# Mutating a nanobody against carboxymuconolactone decarboxylase

A methionine with glutamates for neighbors lies on a helix of our target, carboxymuconolactone decarboxylase, putting a flexible, oily side chain next to negative charge. All structures and binding effects discussed here come from computation, and none has been measured.

Target sequence: MDNERFERGMEMLARVDGEQGDRVMEALGDVAPDLARLMVEYGFGDVYSRPGLSLKERELITIAALAAKGGCEPQLKVHLHGAMNVGWTREEIVETFLQISVYAGFPAALNAVFAAKAVFAERGSGED

Starting nanobody (VHH): QVQLVESGGGLVQAGGSLRLSCAASGSTFRLRLMGWYRQAPGKQRELVAAIFITSFIFYGDFVKGRFTISRGNAKNTVYLQMNSLSVEDTAVYYCAALGAKSYNDYRYYWGQGTQVTVSS

The predicted pose of the binder on its target:
Amino acid sequence: MDNERFERGMEMLARVDGEQGDRVMEALGDVAPDLARLMVEYGFGDVYSRPGLSLKERELITIAALAAKGGCEPQLKVHLHGAMNVGWTREEIVETFLQISVYAGFPAALNAVFAAKAVFAERGSGED
Amino acid sequence: QVQLVESGGGLVQAGGSLRLSCAASGSTFRLRLMGWYRQAPGKQRELVAAIFITSFIFYGDFVKGRFTISRGNAKNTVYLQMNSLSVEDTAVYYCAALGAKSYNDYRYYWGQGTQVTVSS
């Protein structure tokens, strides 16, 4: 049922993306409300809510895919916040982008690290 | 804990109007959205309307412009203006809210429901 997908999706969006998810919904709301609903229902309600991987695993895969694809900086930043929300440390995030450099090359990895640096600054010091 | 209290339900003749109200209380949780769902006997619950704290609004397809959701000044109250009611609108209408139970632990909260009965 579409309503169940929406409810489940909204709970998951809030859990993973938190305030950044709210900002995406607001930014889409007057231009593409159906896209926002589909993103919630399909992305978070159907896929993120599946039991086969943990949220932590799913968010790691998401930031790796966005970094390797390139051209997705706004969405990569949203999900970098999401990765930290679900428990990834700054060091683990940097390790992820080192790993993808082997197959996606230095430009993708560097762009991803610079996006992460901006997100780390937005979230304040998590290191001494 | 968030508590949701609905009011405004009742019996109305077809073509008539009702205004539902829902107030959230009992918690200082951040509410990200509030809205209305309905459930007729033997049917699954379906979305009527939802409004985000940022004022973005969803309507269910069956609404077709007949219903309007709005938020009170304090952001913890929502209203559903229902116009041009028909017998197919007969259902229990539930207020719902998505809010934080604790740090990053968001969940839906549900009211007890209010009966709307449309007679022909």

Numbering runs sequentially along each chain and follows no antibody scheme. Mutations are always in the binder, and each candidate is built from and compared with the reference, the best design so far.

## p.Arg30Tyr/p.Thr54Glu

These mutations sit in CDR1 and CDR2, respectively. The starting nanobody cannot be placed reliably on the target, so the old contacts are unknown. The predicted effect is neutral, and the start remains the reference.

Tyr30 hydrogen-bonds to target Asp22, while Glu54 rests against target Glu26 and bonds to it through the binder's backbone. These contacts do not explain the lack of gain.

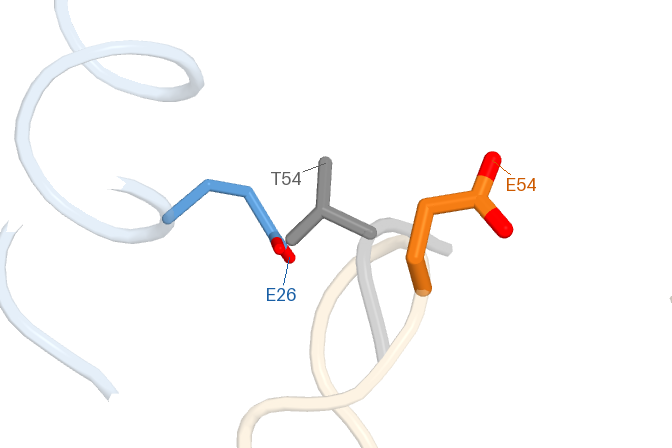
The p.Thr54Glu mutation beside target Glu26, with the old side chain gray, the new one orange and target residues blue. In every panel, a dashed line is a polar contact in that particular model; only those that persist from model to model count as bonds in the text.

## p.Tyr108Phe

This removes a hydroxyl from a CDR3 ring whose original contacts are likewise unknown. The candidate is predicted to bind better and becomes the reference.

Phe108 lies against target Glu7, Met10 and Glu11, with its backbone hydrogen-bonded to Glu11. A fully nonpolar ring probably suits the methionine and the glutamates' hydrocarbon stems.

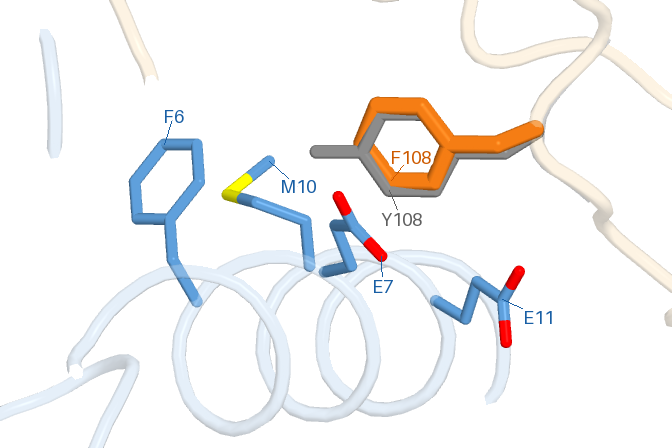
The p.Tyr108Phe mutation with target Phe6, Glu7, Met10 and Glu11.

## p.Thr54Glu/p.Ser55Thr

In CDR2, Thr54 touches target Asp22 and Glu26, while Ser55 has no consistent partner. The pair is computed to be favorable and is carried forward.

Both new residues bond to target Glu26 through their backbones, and Thr55 adds a side-chain hydrogen bond. Binder Phe52 and Ile53 now meet target Asp22, and framework Tyr37 bonds to target Glu7. The loop may be better seated, though neither mutation can be credited alone.

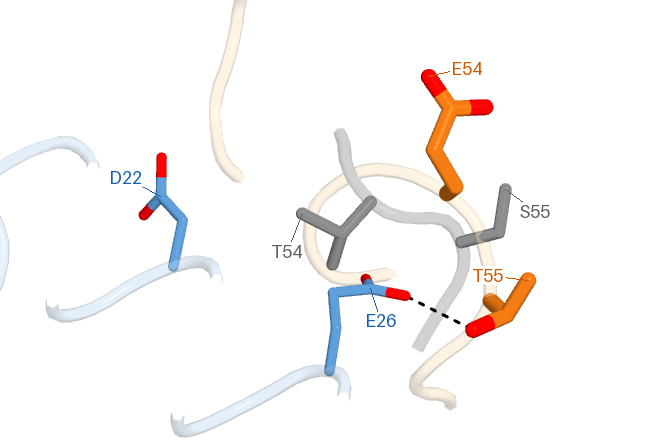
The p.Thr54Glu/p.Ser55Thr pair with target Asp22 and Glu26.

## p.Phe52Tyr/p.Phe56Ala

Also in CDR2, Phe52 contacts target Met10, Asp22 and Met25, and Phe56 covers target Met25, Gly29, Pro33 and Ala36. This candidate is expected to be a stronger binder, so both mutations stay.

Tyr52 keeps the ring's partners, reaches target Leu13 and hydrogen-bonds to Asp22. Ala56 retains only Met25. Binder Thr55 gains a bond to the backbone of target Glu26, and binder Phe58 reaches target Ala36. Meanwhile, binder Arg32 leaves target Ala14, and framework Arg45 loses its salt bridge to target Glu7. The new hydrogen bonds may outweigh those losses.

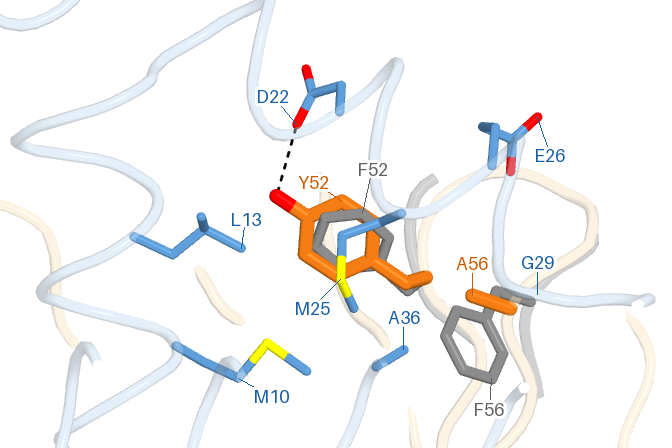
The p.Phe52Tyr/p.Phe56Ala pair among target Met10, Leu13, Asp22, Met25, Glu26, Gly29 and Ala36.

## p.Ile53Arg/p.Thr55Ser

CDR2's Ile53 leans on target Asp22 and Glu26, and Thr55 bonds to both the side chain and backbone of Glu26. Changing them is predicted to weaken binding, and the reference stands.

Arg53 keeps the packing and forms a salt bridge with target Asp22, but Ser55 only grazes Glu26. Binder Arg32 and Arg45 recover their lost contacts, while binder Tyr37 leaves target Asn3. Serine still has a hydroxyl, so threonine's methyl may help orient it, although Arg53 could also be responsible.

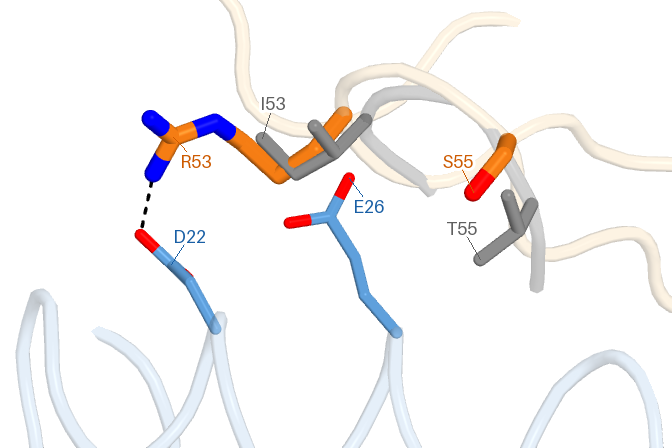
The p.Ile53Arg/p.Thr55Ser pair near target Asp22 and Glu26.

## p.Ile53Gly

Here Ile53 loses the whole side chain that meets target Asp22 and Glu26. Predicted binding is about the same, and isoleucine stays.

Gly53 hardly reaches target Glu26, which suggests that packing from this position contributes little.

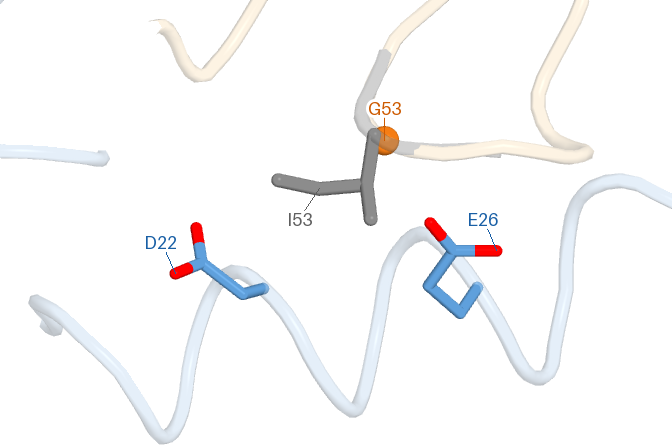
The p.Ile53Gly mutation near target Asp22 and Glu26.

## p.Asn104Gln/p.Phe108Lys

In CDR3, the backbone of Asn104 bonds to target Arg15, and Phe108 covers target Glu7, Met10 and Glu11. The predicted effect is strongly negative, so the pair is dropped.

Gln104 has no lasting contact, and Lys108 trades the ring's interactions for a salt bridge with target Glu7. Binder Phe58 loses target Met10, and binder Trp110 loses Glu7, although new packing appears at target Met1 and Ala14. A charge pair probably cannot replace the ring, but the two mutations are not separated here.

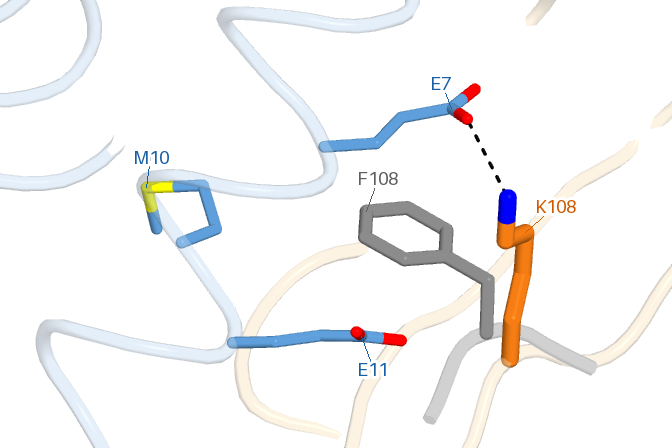
The p.Phe108Lys mutation with target Glu7, Met10 and Glu11.

## p.Tyr106Pro/p.Phe108Asp

CDR3's Tyr106 rests on target Ala14 and Arg15, further along the helix that Phe108 touches. This candidate is predicted to bind far worse and is set aside.

No reliable complex emerges. Plausibly, aspartate is repelled by the target's glutamates, and proline may distort the loop.

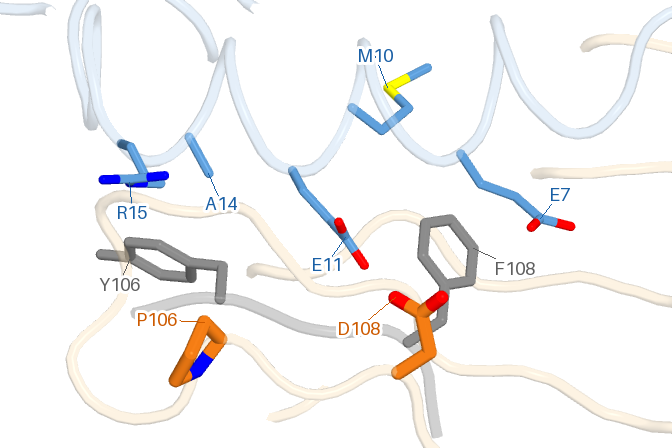
The p.Tyr106Pro/p.Phe108Asp variant laid onto the reference's pose, with target Glu7, Met10, Glu11, Ala14 and Arg15.

## p.Phe108Val

The ring over target Glu7, Met10 and Glu11 is now the only thing changed. The mutation is computed to be highly unfavorable, and Phe108 remains.

The nanobody can no longer be placed with confidence. This isolates position 108 and suggests that hydrophobicity is not enough: short, branched valine probably cannot span the surface that a flat ring covers.

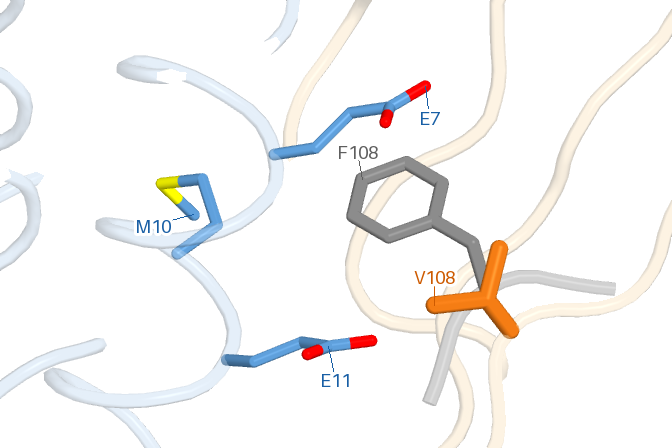
The p.Phe108Val mutation beside target Glu7, Met10 and Glu11.

## p.Glu54Asn/p.Tyr106Asn

Glu54 in CDR2 bonds through its backbone to target Glu26, and Tyr106 in CDR3 touches target Ala14 and Arg15. The result is expected to be a weaker binder and is not kept.

Asn54 preserves the bond and, along with binder Tyr52 and Ala56, packs against Glu26. Asn106 reaches only Ala14. Framework Tyr37 loses target Asn3 and Glu7, though Arg45 regains its salt bridge. With the bond at position 54 intact, the missing ring at 106 seems the likelier cause.

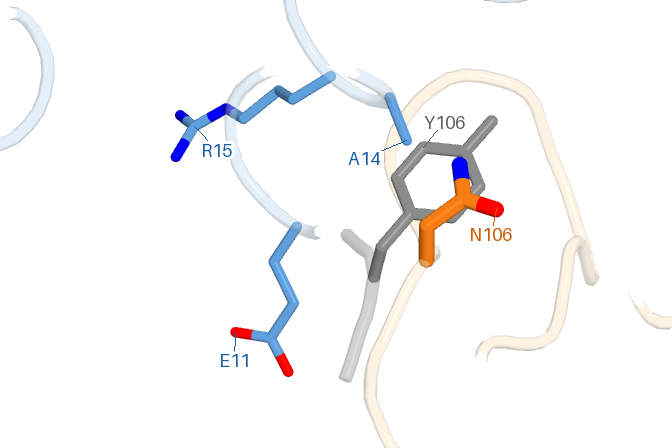
The p.Tyr106Asn mutation with target Glu11, Ala14 and Arg15.

## p.Arg32His/p.Phe108Leu

Arg32 in CDR1 touches target Gly18 and forms a salt bridge with Asp22, while Phe108 sits on the patch around target Met10. Together the mutations are predicted to weaken binding greatly, and neither is retained.

There is no dependable structure to inspect. Histidine is mostly uncharged and leucine lacks a flat face, so either could contribute.

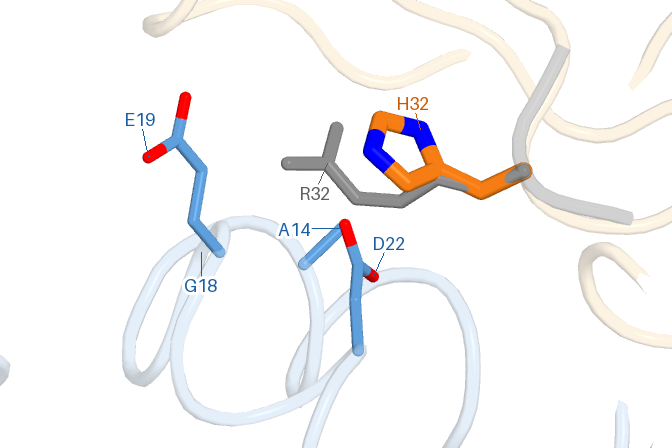
The p.Arg32His mutation, laid onto the reference's pose, with target Ala14, Gly18, Glu19 and Asp22.

## p.Tyr52Trp/p.Phe58Pro

In CDR2, Tyr52 contacts target Met10, Leu13, Asp22 and Met25, and Phe58 spans target Phe6, Met10, Met25, Ala36 and Arg37. The candidate is predicted to bind much worse, leaving the reference unchanged.

Its placement is uncertain. Tryptophan may be too bulky and lacks the hydroxyl that bonds to target Asp22, while proline removes a broadly packed ring and could disturb the binder's strand.

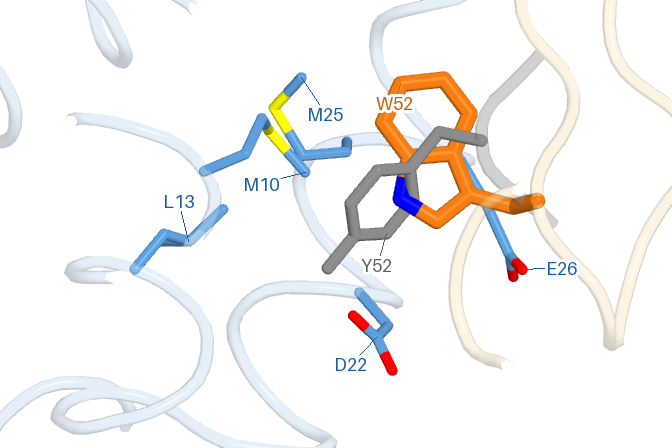
The p.Tyr52Trp mutation among target Met10, Leu13, Asp22, Met25 and Glu26.

## p.Arg32His/p.Tyr103Ser

Arg32, the salt-bridge partner of target Asp22, changes along with CDR3's Tyr103, which has no persistent target contact. The predicted effect is sharply negative, and the pair is discarded.

His32 touches and hydrogen-bonds to Asp22 without a salt bridge, and Ser103 stays unengaged. Binder Thr55 loses its bond to the backbone of target Glu26. Lost positive charge is a likely explanation, although Tyr103 might support the loop's shape.

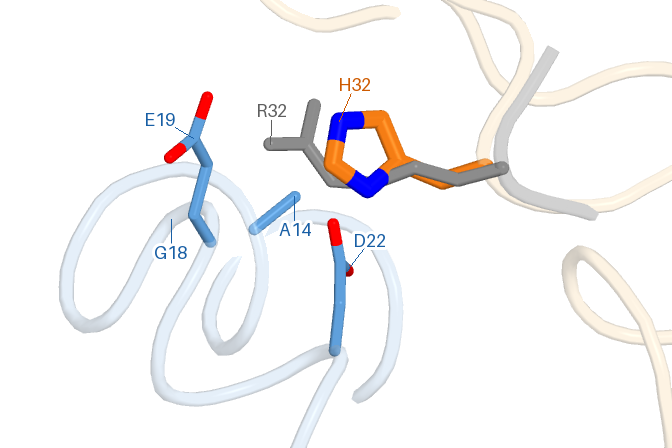
The p.Arg32His mutation near target Ala14, Gly18, Glu19 and Asp22.

## p.Arg32Lys/p.Asp105Met

Arg32 again starts against target Gly18 and Asp22, and CDR3's Asp105 has no regular partner. These mutations are predicted to strengthen binding, giving a new reference.

Lys32 keeps the Asp22 salt bridge and touches target Ala14. Met105 lies against target Arg15, and binder Asn104 bonds to the backbone of target Asn85. The gain may come from adding packing while preserving the charge pair, or from removing an acid near an acidic surface. Each mutation's share is unknown.

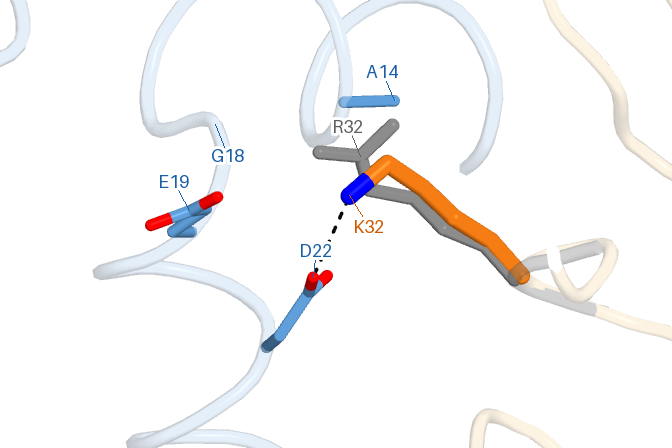
The p.Arg32Lys mutation near target Ala14, Gly18, Glu19 and Asp22.

## p.Asn104Gly

This removes the CDR3 side chain that bonds to the backbone of target Asn85. The change is computed to be neutral, and asparagine stays.

Gly104 merely brushes target Arg15. The lost bond may be worth little because water can replace it.

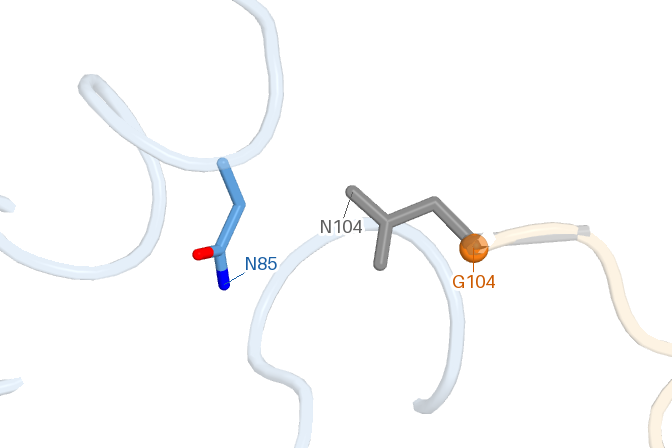
The p.Asn104Gly mutation with target Asn85.

## p.Tyr59Leu/p.Tyr106Leu

CDR2's Tyr59 scarcely meets target Arg37, while CDR3's Tyr106 rests on target Ala14. This candidate is expected to be a much weaker binder and is not adopted.

Leu59 makes a backbone hydrogen bond to Arg37, and Leu106 still touches Ala14. Binder Lys32 shifts its packing from target Ala14 to Asp22, binder Tyr37 loses its bond to target Glu7, and binder Ala56 leaves target Met25. The local contacts do not explain so large a drop, but the scattered losses suggest altered seating.

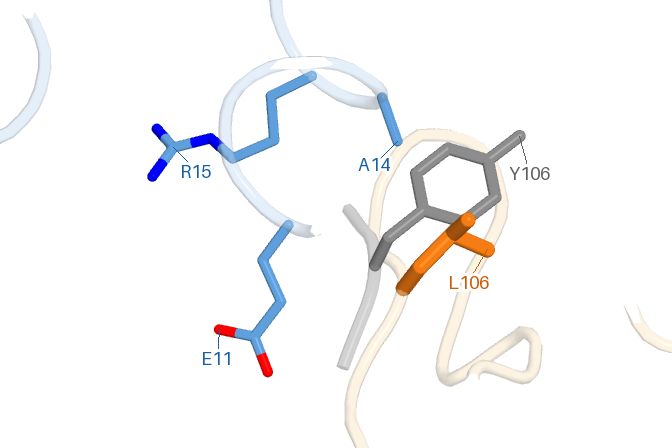
The p.Tyr106Leu mutation with target Glu11, Ala14 and Arg15.

## The resulting design

The best design overall carries p.Arg32Lys/p.Phe52Tyr/p.Thr54Glu/p.Ser55Thr/p.Phe56Ala/p.Asp105Met/p.Tyr108Phe. It is predicted to bind far better than the start, with a confidently modelled interface.

Final sequence: QVQLVESGGGLVQAGGSLRLSCAASGSTFRLKLMGWYRQAPGKQRELVAAIYIETAIFYGDFVKGRFTISRGNAKNTVYLQMNSLSVEDTAVYYCAALGAKSYNMYRFYWGQGTQVTVSS

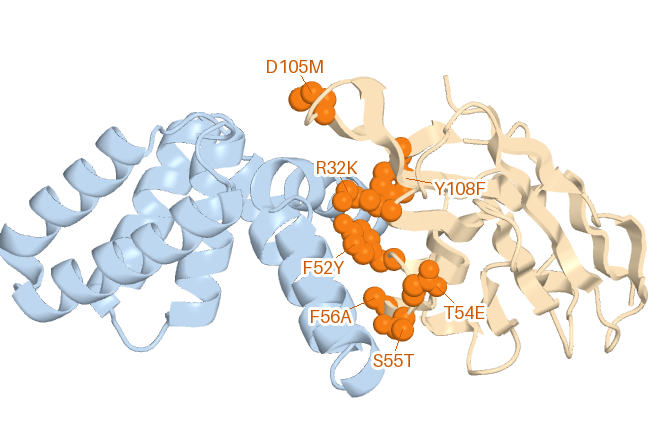
The whole final complex, with the target pale blue, the binder pale orange and side chains that differ from the start as orange spheres.

## What this target wants

The predictions favor aromatic rings around target Met10. The clearest case is binder Phe108, which outperforms both tyrosine and valine in single mutations. Binder Tyr52 and Phe58 also cover target Met10 and Met25, and binder Tyr106 covers target Ala14, though these rings are tested only in paired mutations.

Around that core, the models favor polar partners for the target's acids: a positive side chain at binder position 32 and the Tyr52 hydroxyl for Asp22, Thr55 and the CDR2 backbone for Glu26, and framework Tyr37 and Arg45 for Glu7. A small alanine at binder position 56 and methionine at 105 fit this arrangement, while 53 and 104 each tolerate glycine.

On these predictions, avoid charged or aliphatic residues at binder position 108, and be wary of histidine at 32, serine at 55, tryptophan at 52, and losing the ring at 58 or 106. Do not count on a new salt bridge to repay lost packing or hydrogen bonds.